# A nanobody against the strands and loops of a DUF7683 protein

The surface this nanobody covered, on a DUF7683 domain-containing protein from Bacteroidota, combined strands rich in aromatic side chains with neighbouring, partly hydrophobic loops.

Target sequence: METEVQRLISWFDKETDSLISEYNIEVLISLDELKTIFDPYPDDPLMYMVYDISPEIGVSLNKYFPFSFDFEKYSYQLDCFTAGT

Starting nanobody: QVKLQESGGGLVQPGGSLRLSCASSVPISSFNVMGWYRQAPGKQRELVAGILVIGRTIYADSVKGRFTISRDDAKNTVFLQMNSLTTEDTAVYYCNADSVSPEGPTDYWGQGTQVTVSS

Predicted starting complex, target first:
């Protein structure tokens, strides 16, 4: 059964591993669209796991919404959390 | 300094229409997403409609088919056409715009415009 989740991009300073920021993308892109970009792990068909965002994936995401990446300074991930706690 | 100015709010009877405008002091192509939120007394602020710089639109379920968001880049303005209004649409409507830089997202908000649907 599907769980209600909110999906976001999180990014981290490559030198310190500190979280820089998060940006909720739930209204900007659907799960079906994300599946075409990330090619989910076989055991994670609903994309509940964390997925790294490579520069190539960043280009693909930018077809759906603008987002200014700096892959030289930061590492980026697609993540999700359940609504509520 | 980014400024967003709403206009077009007011009093309207049920079934009526209003058109809200949000004028930006900067080119609206500089924002990732622009949109409208609303807040009724005693309720949390909620998304009504959004439009991406690439033209994709998003609507709350409660307004689909009745409201239309659009943009005019030459006028630096986003519009919300509101049709078939009901008393449930009574709220302060806020224009919002955001951008995402490598340092993080930034939100800009207008002052709000009152929409009152009453017989």
């Amino acid at each position: 059964m599907e769980t209600e989740v909110q999906r976001l991009i999180s990014w981290f300073d490559k030198e310190t591993d500190s979280l820089i920021s998060e940006y909720n993308i739930e209204v900007l892109i659907s799960l079906d669209e994300l599946k075409t970009i990330f090619d989910p792990y076989p055991d994670d068909p609903l994309m509940y796991m964390v997925y790294d965002i490579s520069p190539e994936i960043g280009v693909s995401l930018n077809k759906y919404f603008p987002f200014s990446f700096d892959f030289e300074k930061y590492s980026y991930q697609l993540d999700c959390f359940t609504a509520g706690t | 300094q980014v400024k967003l100015q709403e206009s077009g709010g007011g009093l309207v009877q049920p079934g009526g229409s209003l058109r809200l405008s949000c004028a930006s002091s900067v080119p609206i192509s500089s924002f990732n997403v622009m949109g409208w939120y609303r807040q009724a007394p005693g309720k949390q602020r909620e998304l009504v409609a959004g439009i991406l710089v690439i033209g994709r639109t998003i609507y709350a379920d409660s307004v689909k088919g009745r409201f239309t968001i659009s943009r005019d880049d030459a006028k630096n303005t986003v519009f919300l056409q509101m049709n078939s209004l009901t008393t449930e649409d009574t709220a302060v409507y806020y224009c919002n715009a955001d951008s995402v830089s490598p340092e993080g997202p930034t939100d800009y908000w207008g002052q709000g415009t009152q929409v009152t649907v009453s017989s």

Residues are numbered sequentially along each chain, not by an antibody scheme. The structures and effects described here came from a prediction model and may not reflect real binding.

The binder's CDR3 loop lay across the target's Trp11, Tyr23 and Tyr74, while CDR1 and CDR2 met its loops around Leu28 and Pro66. Each mutant was made from the working design, the best so far, and only a predicted improvement was carried forward.

## CDR3 and CDR2 at the aromatic patch and beside it

The first mutant changed leucine 52 to tyrosine, valine 100 to leucine and glutamate 103 to alanine. It was predicted to bind far worse, and had no reliable placement on the target. In CDR2, Leu52 had touched target Leu28. In CDR3, Val100 had nestled among target Trp11, Tyr23 and Phe67, while Glu103 was peripheral. The larger side chains may have crowded the interface.

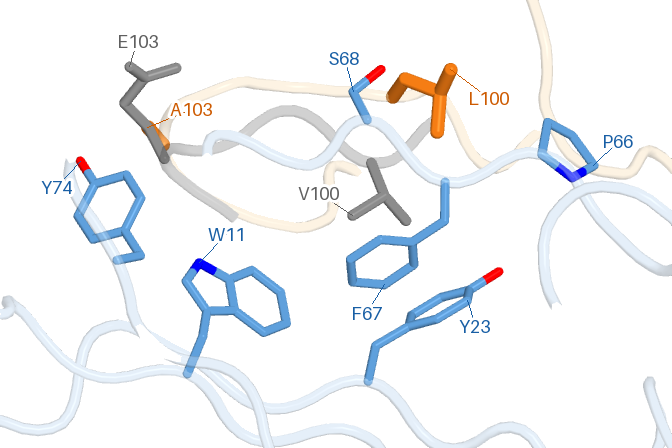
Val100 to leucine and Glu103 to alanine, overlaid on the earlier pose near target Trp11, Tyr23, Phe67 and Tyr74, with old side chains gray, new ones orange and the target blue. Each close-up shows one of several predicted models, with close polar atoms joined by dashes; the text goes by what most predictions agree on, which may be fewer bonds.

Predicted binding after changing CDR3's aspartate 98 to asparagine was sharply reduced. Asp98 had hydrogen-bonded to target Tyr23 and rested against it. Asparagine is similar in size and can also hydrogen-bond, so that contact did not explain why the pose became uncertain.

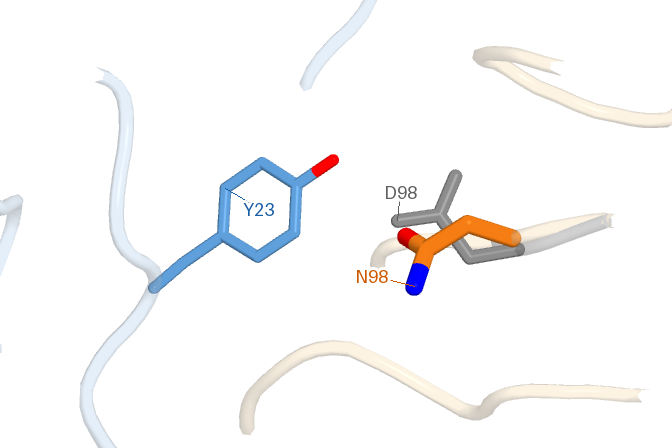
Asp98 to asparagine, overlaid on the earlier pose beside target Tyr23.

Against the working design, arginine 56 to tyrosine with glycine 104 to valine likely lost heavily on predicted binding. CDR2's Arg56 had hydrogen-bonded to the backbone of target Leu28 and formed a salt bridge with target Glu33, which tyrosine could not replace. Valine also added bulk to CDR3, and no convincing complex emerged.

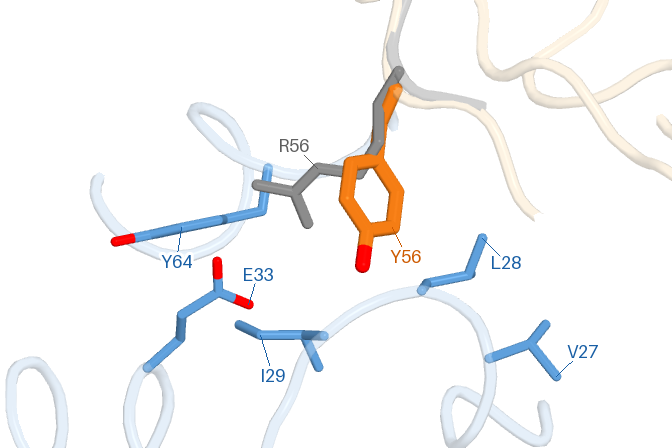
Arg56 to tyrosine, overlaid on the earlier pose near target Leu28 and Glu33.

Changing glycine 104 to arginine alone gave a mutant expected to bind far worse, with no settled pose. Gly104 had only grazed target Trp11 and Ser21. Perhaps there was little room, or CDR3 needed a backbone bend that glycine makes easily.

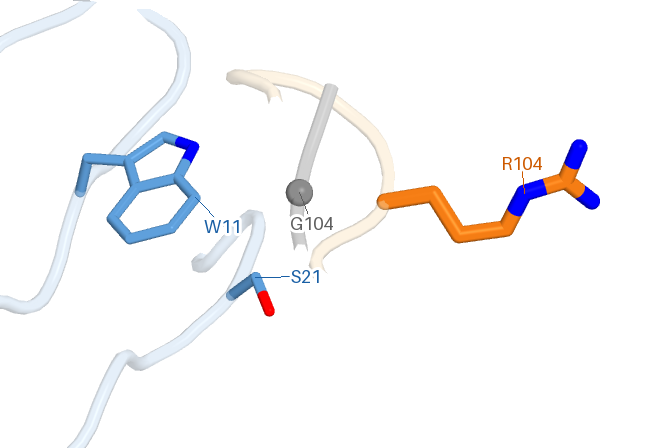
Gly104 to arginine near target Trp11 and Ser21.

After changing proline 105 to valine, predicted binding improved, and this became the working design. Pro105 in CDR3 had leaned on target Tyr23; valine reached Trp11 as well, and the binder's framework Leu47 gained contact with target Val27. A branched hydrophobic side chain on a freer backbone may have fitted the rings better.

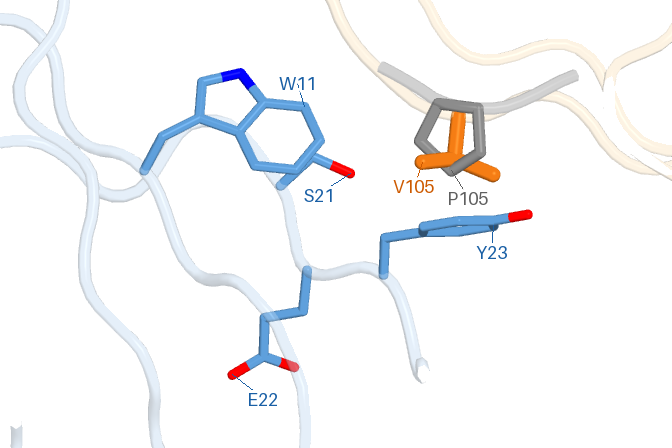
Pro105 to valine beside target Trp11 and Tyr23.

## Around the target's Pro66 and Tyr23

Asparagine 32 to arginine with aspartate 98 to serine likely lost by a wide margin in modelled binding. CDR1's Asn32 had sat against target Pro66 and hydrogen-bonded to its backbone. Arginine may have been too long there, or serine too short to reach target Tyr23; the model found no dependable arrangement.

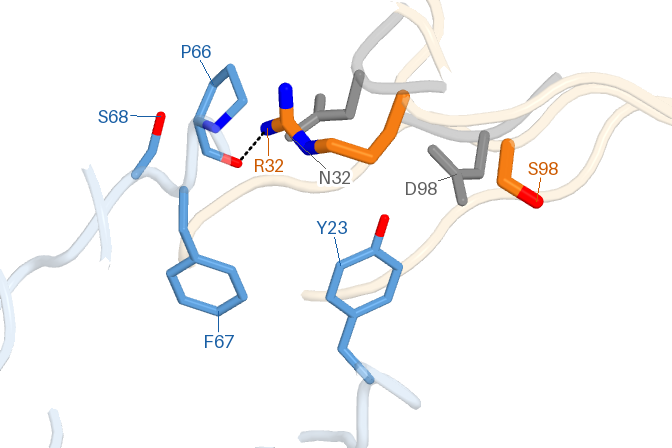
Asn32 to arginine and Asp98 to serine near target Tyr23 and Pro66.

The next mutant changed aspartate 98 to valine, valine 100 to tryptophan and proline 102 to methionine. It was predicted to bind far worse and could not be placed reliably. CDR3's Pro102 had fitted against target Ser68, Asp70 and Tyr74, with a backbone hydrogen bond to Trp11. The changes removed that rigid ring, enlarged position 100 and took away the polar partner of target Tyr23, so blame could not be assigned.

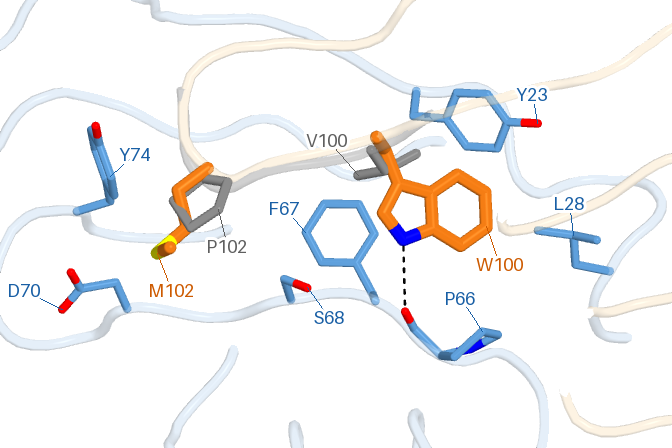
Pro102 to methionine and Val100 to tryptophan near target Tyr23, Phe67, Asp70 and Tyr74.

Expected binding after asparagine 32 to arginine plus glycine 104 to alanine fell steeply, leaving no trustworthy pose. Arginine again replaced a compact neighbour of target Pro66, while alanine added a methyl group near target Trp11, Ile20 and Ser21. Either could have been responsible.

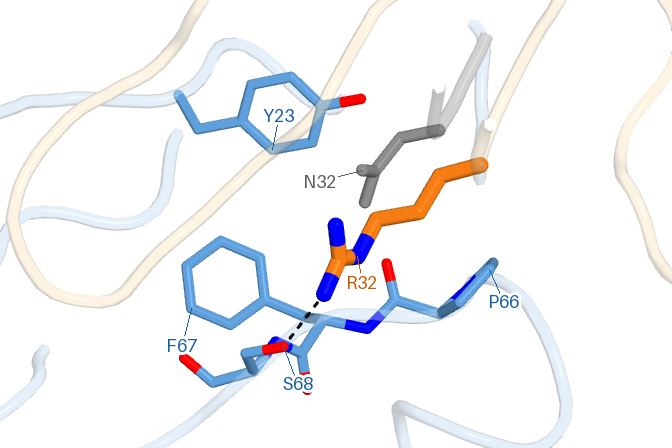
Asn32 to arginine near target Pro66 and Phe67.

Against the working design, arginine 56 to alanine, aspartate 98 to proline and serine 101 to threonine together lost on predicted binding. Ala56 gave up the hydrogen bond to target Leu28, and Pro98 the one to Tyr23, while CDR3's Thr101 only brushed target Trp11. Binder Leu47 and Leu52 also lost contact with target Val27 and Phe65, suggesting a general loosening.

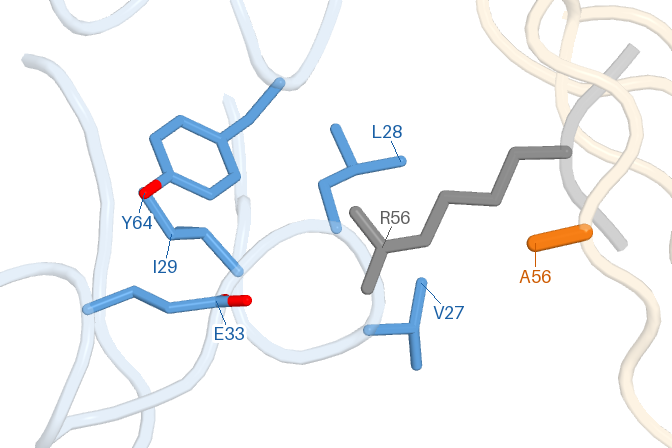
Arg56 to alanine near target Leu28 and Tyr64.

## The tip of CDR3

With glutamate 103 changed to proline, the binder was expected to bind far worse. Glu103 had merely skimmed target Ile20 and Tyr74, yet the pose became unreliable. A second proline directly after Pro102 may have distorted the loop.

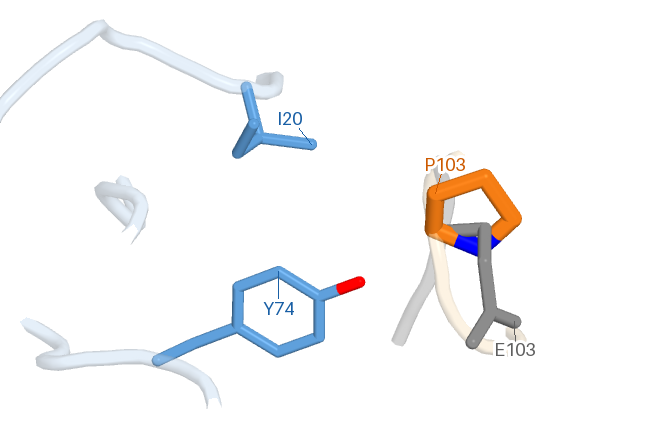
Glu103 to proline near target Ile20 and Tyr74.

After asparagine 32 to glycine, valine 33 to serine and proline 102 to arginine, predicted binding was greatly reduced, with no clear pose. Both CDR1 changes trimmed side chains, one against target Pro66 and one just reaching target Tyr23 and Leu28. Arginine might have paired with target Asp70, but it replaced the proline ring that had fitted there.

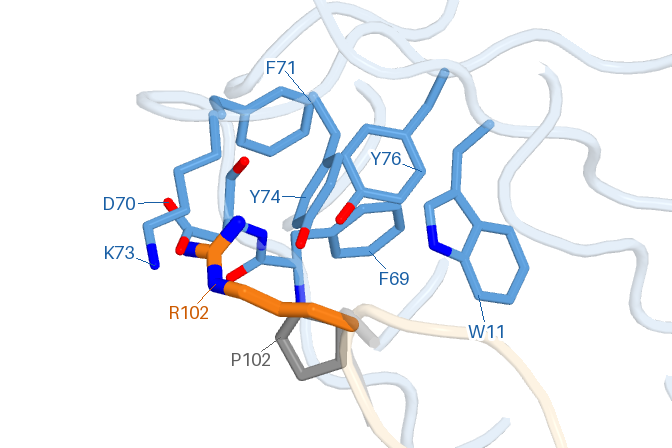
Pro102 to arginine, overlaid on the earlier pose near target Trp11, Asp70 and Tyr74.

## CDR2 and the target's loops

Valine 53 to isoleucine likely tied with the working design on predicted binding, so valine stayed. Both side chains rested on target Pro66, and the extra carbon found no new partner.

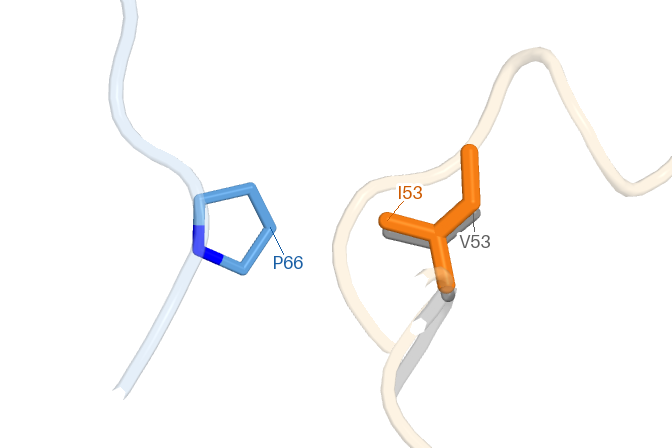
Val53 to isoleucine beside target Pro66.

A mutant with asparagine 32 changed to aspartate and arginine 56 to glutamine was predicted to bind worse. Asp32 stayed against target Pro66 but lost the backbone hydrogen bond, as aspartate normally cannot donate one. The shorter Gln56 lost its bond to target Leu28 and only grazed Lys63 and Tyr64. A new contact between binder Val33 and target Leu28 apparently did not compensate.

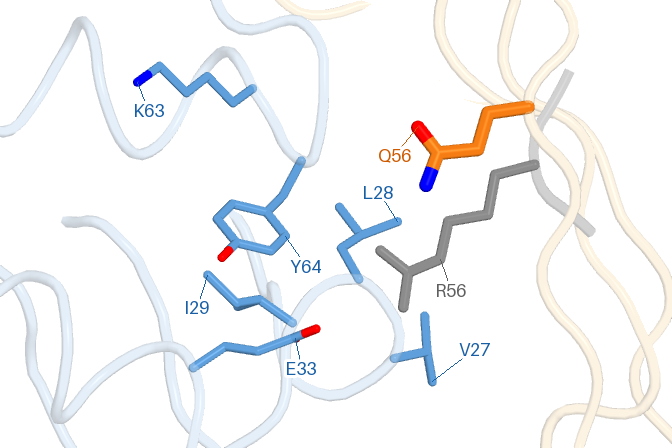
Arg56 to glutamine near target Leu28, Lys63 and Tyr64.

Modelled binding after leucine 52 to phenylalanine with valine 105 to leucine dropped sharply, and the placement became doubtful. Leu52 had lain against target Leu28 and Phe65, and Val105 against Trp11 and Tyr23. Both replacements were hydrophobic but larger, so the trouble may have been shape.

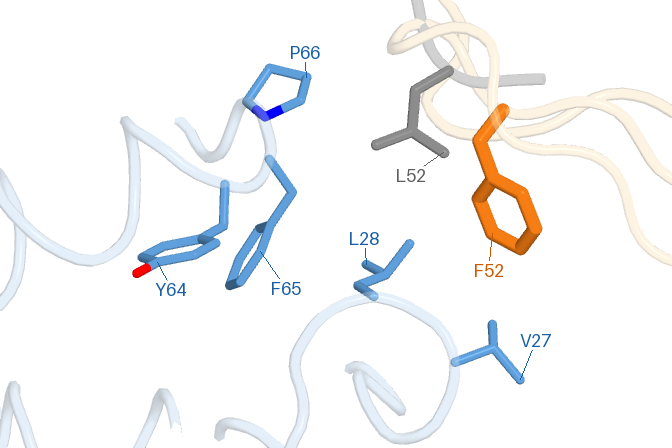
Leu52 to phenylalanine near target Leu28, Phe65 and Pro66.

## Across the edges and centre of the interface

Serine 101 to threonine with threonine 106 to serine likely won on predicted binding, and both were kept. Position 101 still only brushed target Trp11 and Ser68, and position 106, also in CDR3, had no lasting target contact before or after. The contacts did not explain the gain.

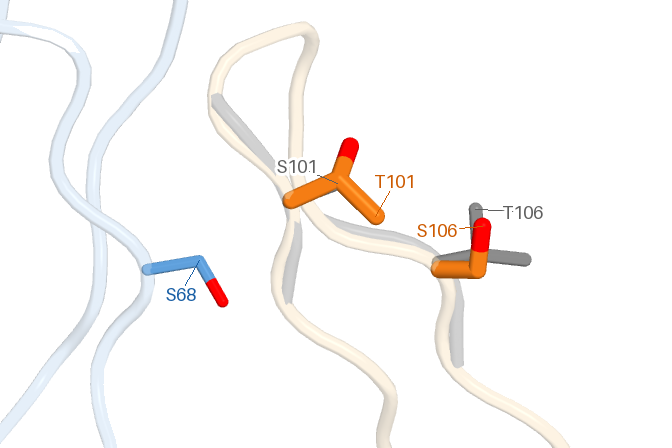
Ser101 to threonine and Thr106 to serine, with target Ser68.

Changing asparagine 32 to aspartate, threonine 57 to glutamate and aspartate 98 to asparagine gave a mutant expected to bind better, and it became the working design. Asp32 touched target Pro66 without the hydrogen bond, Asn98 kept the bond to target Tyr23, and CDR2's position 57 remained out of steady contact. Binder Leu52 gained contact with target Pro66, and Ile58 with Leu28. Asp32 and Asn98 had each appeared in losing mutants, so their effects probably depended on the surrounding sequence.

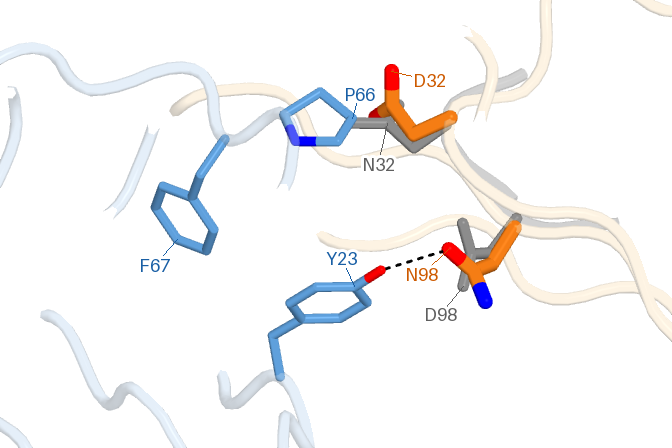
Asn32 to aspartate and Asp98 to asparagine near target Tyr23 and Pro66.

After proline 102 to glutamate, predicted binding was much reduced. Glu102 kept the backbone hydrogen bond to target Trp11 and the contact with Tyr74, and added a salt bridge to Lys73. But it stopped packing against target Ser68 and brought a negative charge close to Asp70, while binder Leu52 left Pro66. Repulsion and the loss of proline's rigidity may have outweighed the new ion pair.

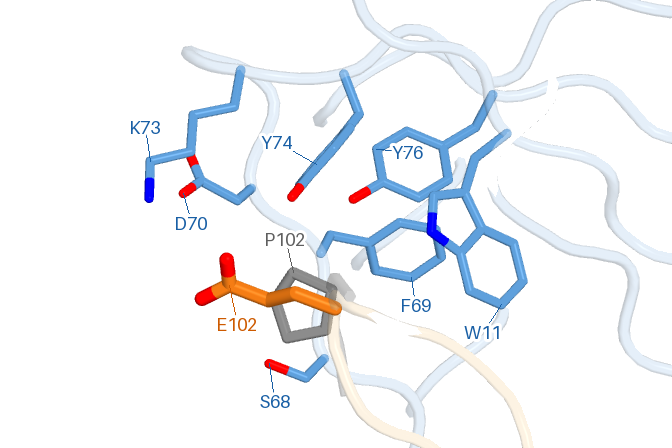
Pro102 to glutamate among target Trp11, Asp70, Lys73 and Tyr74.

Against the working design, isoleucine 58 to valine, threonine 101 to serine and valine 105 to alanine together lost on predicted binding. CDR2's shortened Val58 left target Leu28 and only grazed Val27, while binder Leu52 shifted from target Pro66 to Leu28. Ser101 stayed peripheral, and Ala105 kept touching target Tyr23 while gaining a backbone hydrogen bond to Ser21. Thinner hydrophobic packing may have been the cost.

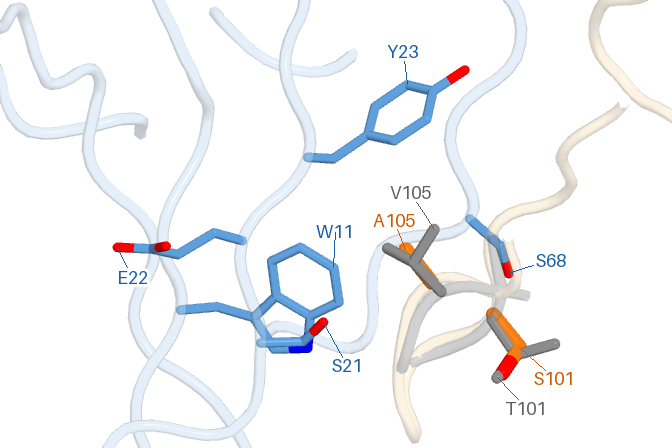
Val105 to alanine and Thr101 to serine near target Trp11, Ser21, Tyr23 and Ser68.

## What the target wants

The best design carried Asp32, Glu57, Asn98, Thr101, Val105 and Ser106. It was predicted to bind far better than the start, with a confidently modelled interface.

Final nanobody: QVKLQESGGGLVQPGGSLRLSCASSVPISSFDVMGWYRQAPGKQRELVAGILVIGREIYADSVKGRFTISRDDAKNTVFLQMNSLTTEDTAVYYCNANSVTPEGVSDYWGQGTQVTVSS

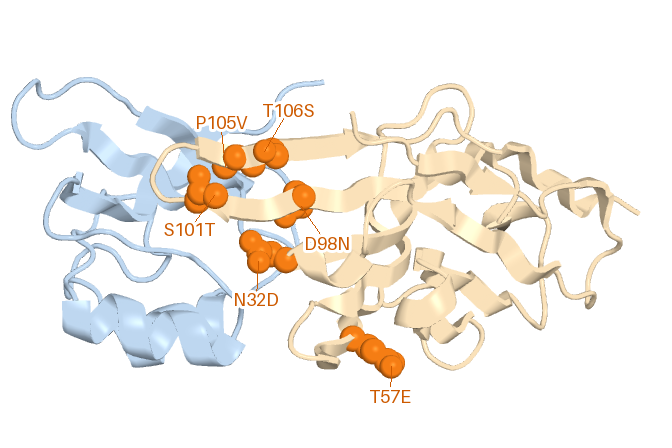
The final complex, with the target pale blue, the binder pale orange and side chains that differ from the start as orange spheres.

The predictions favored compact CDR3 side chains on the target's aromatic patch: Val100 among Trp11, Tyr23 and Phe67, Pro102 against Ser68, Asp70 and Tyr74, and valine over proline at 105. Position 98 suited a hydrogen-bonding partner for target Tyr23, either aspartate or asparagine depending on context.

On the target's loops, they favored aliphatic residues: binder Leu47 at Val27, Val33 and Ile58 at Leu28, and Leu52 with valine or isoleucine 53 at Pro66. A short polar residue suited position 32, and the long Arg56 supplied hydrogen bonds to the backbone of target Leu28 and Tyr64.

The predictions disfavored glutamate at 102 beside target Asp70, proline at 103 and arginine at 104. Every mutant that replaced Arg56 or Gly104, enlarged Leu52 or Val100, or put arginine at 32 also fared worse, though most carried other changes, which makes those warnings less certain.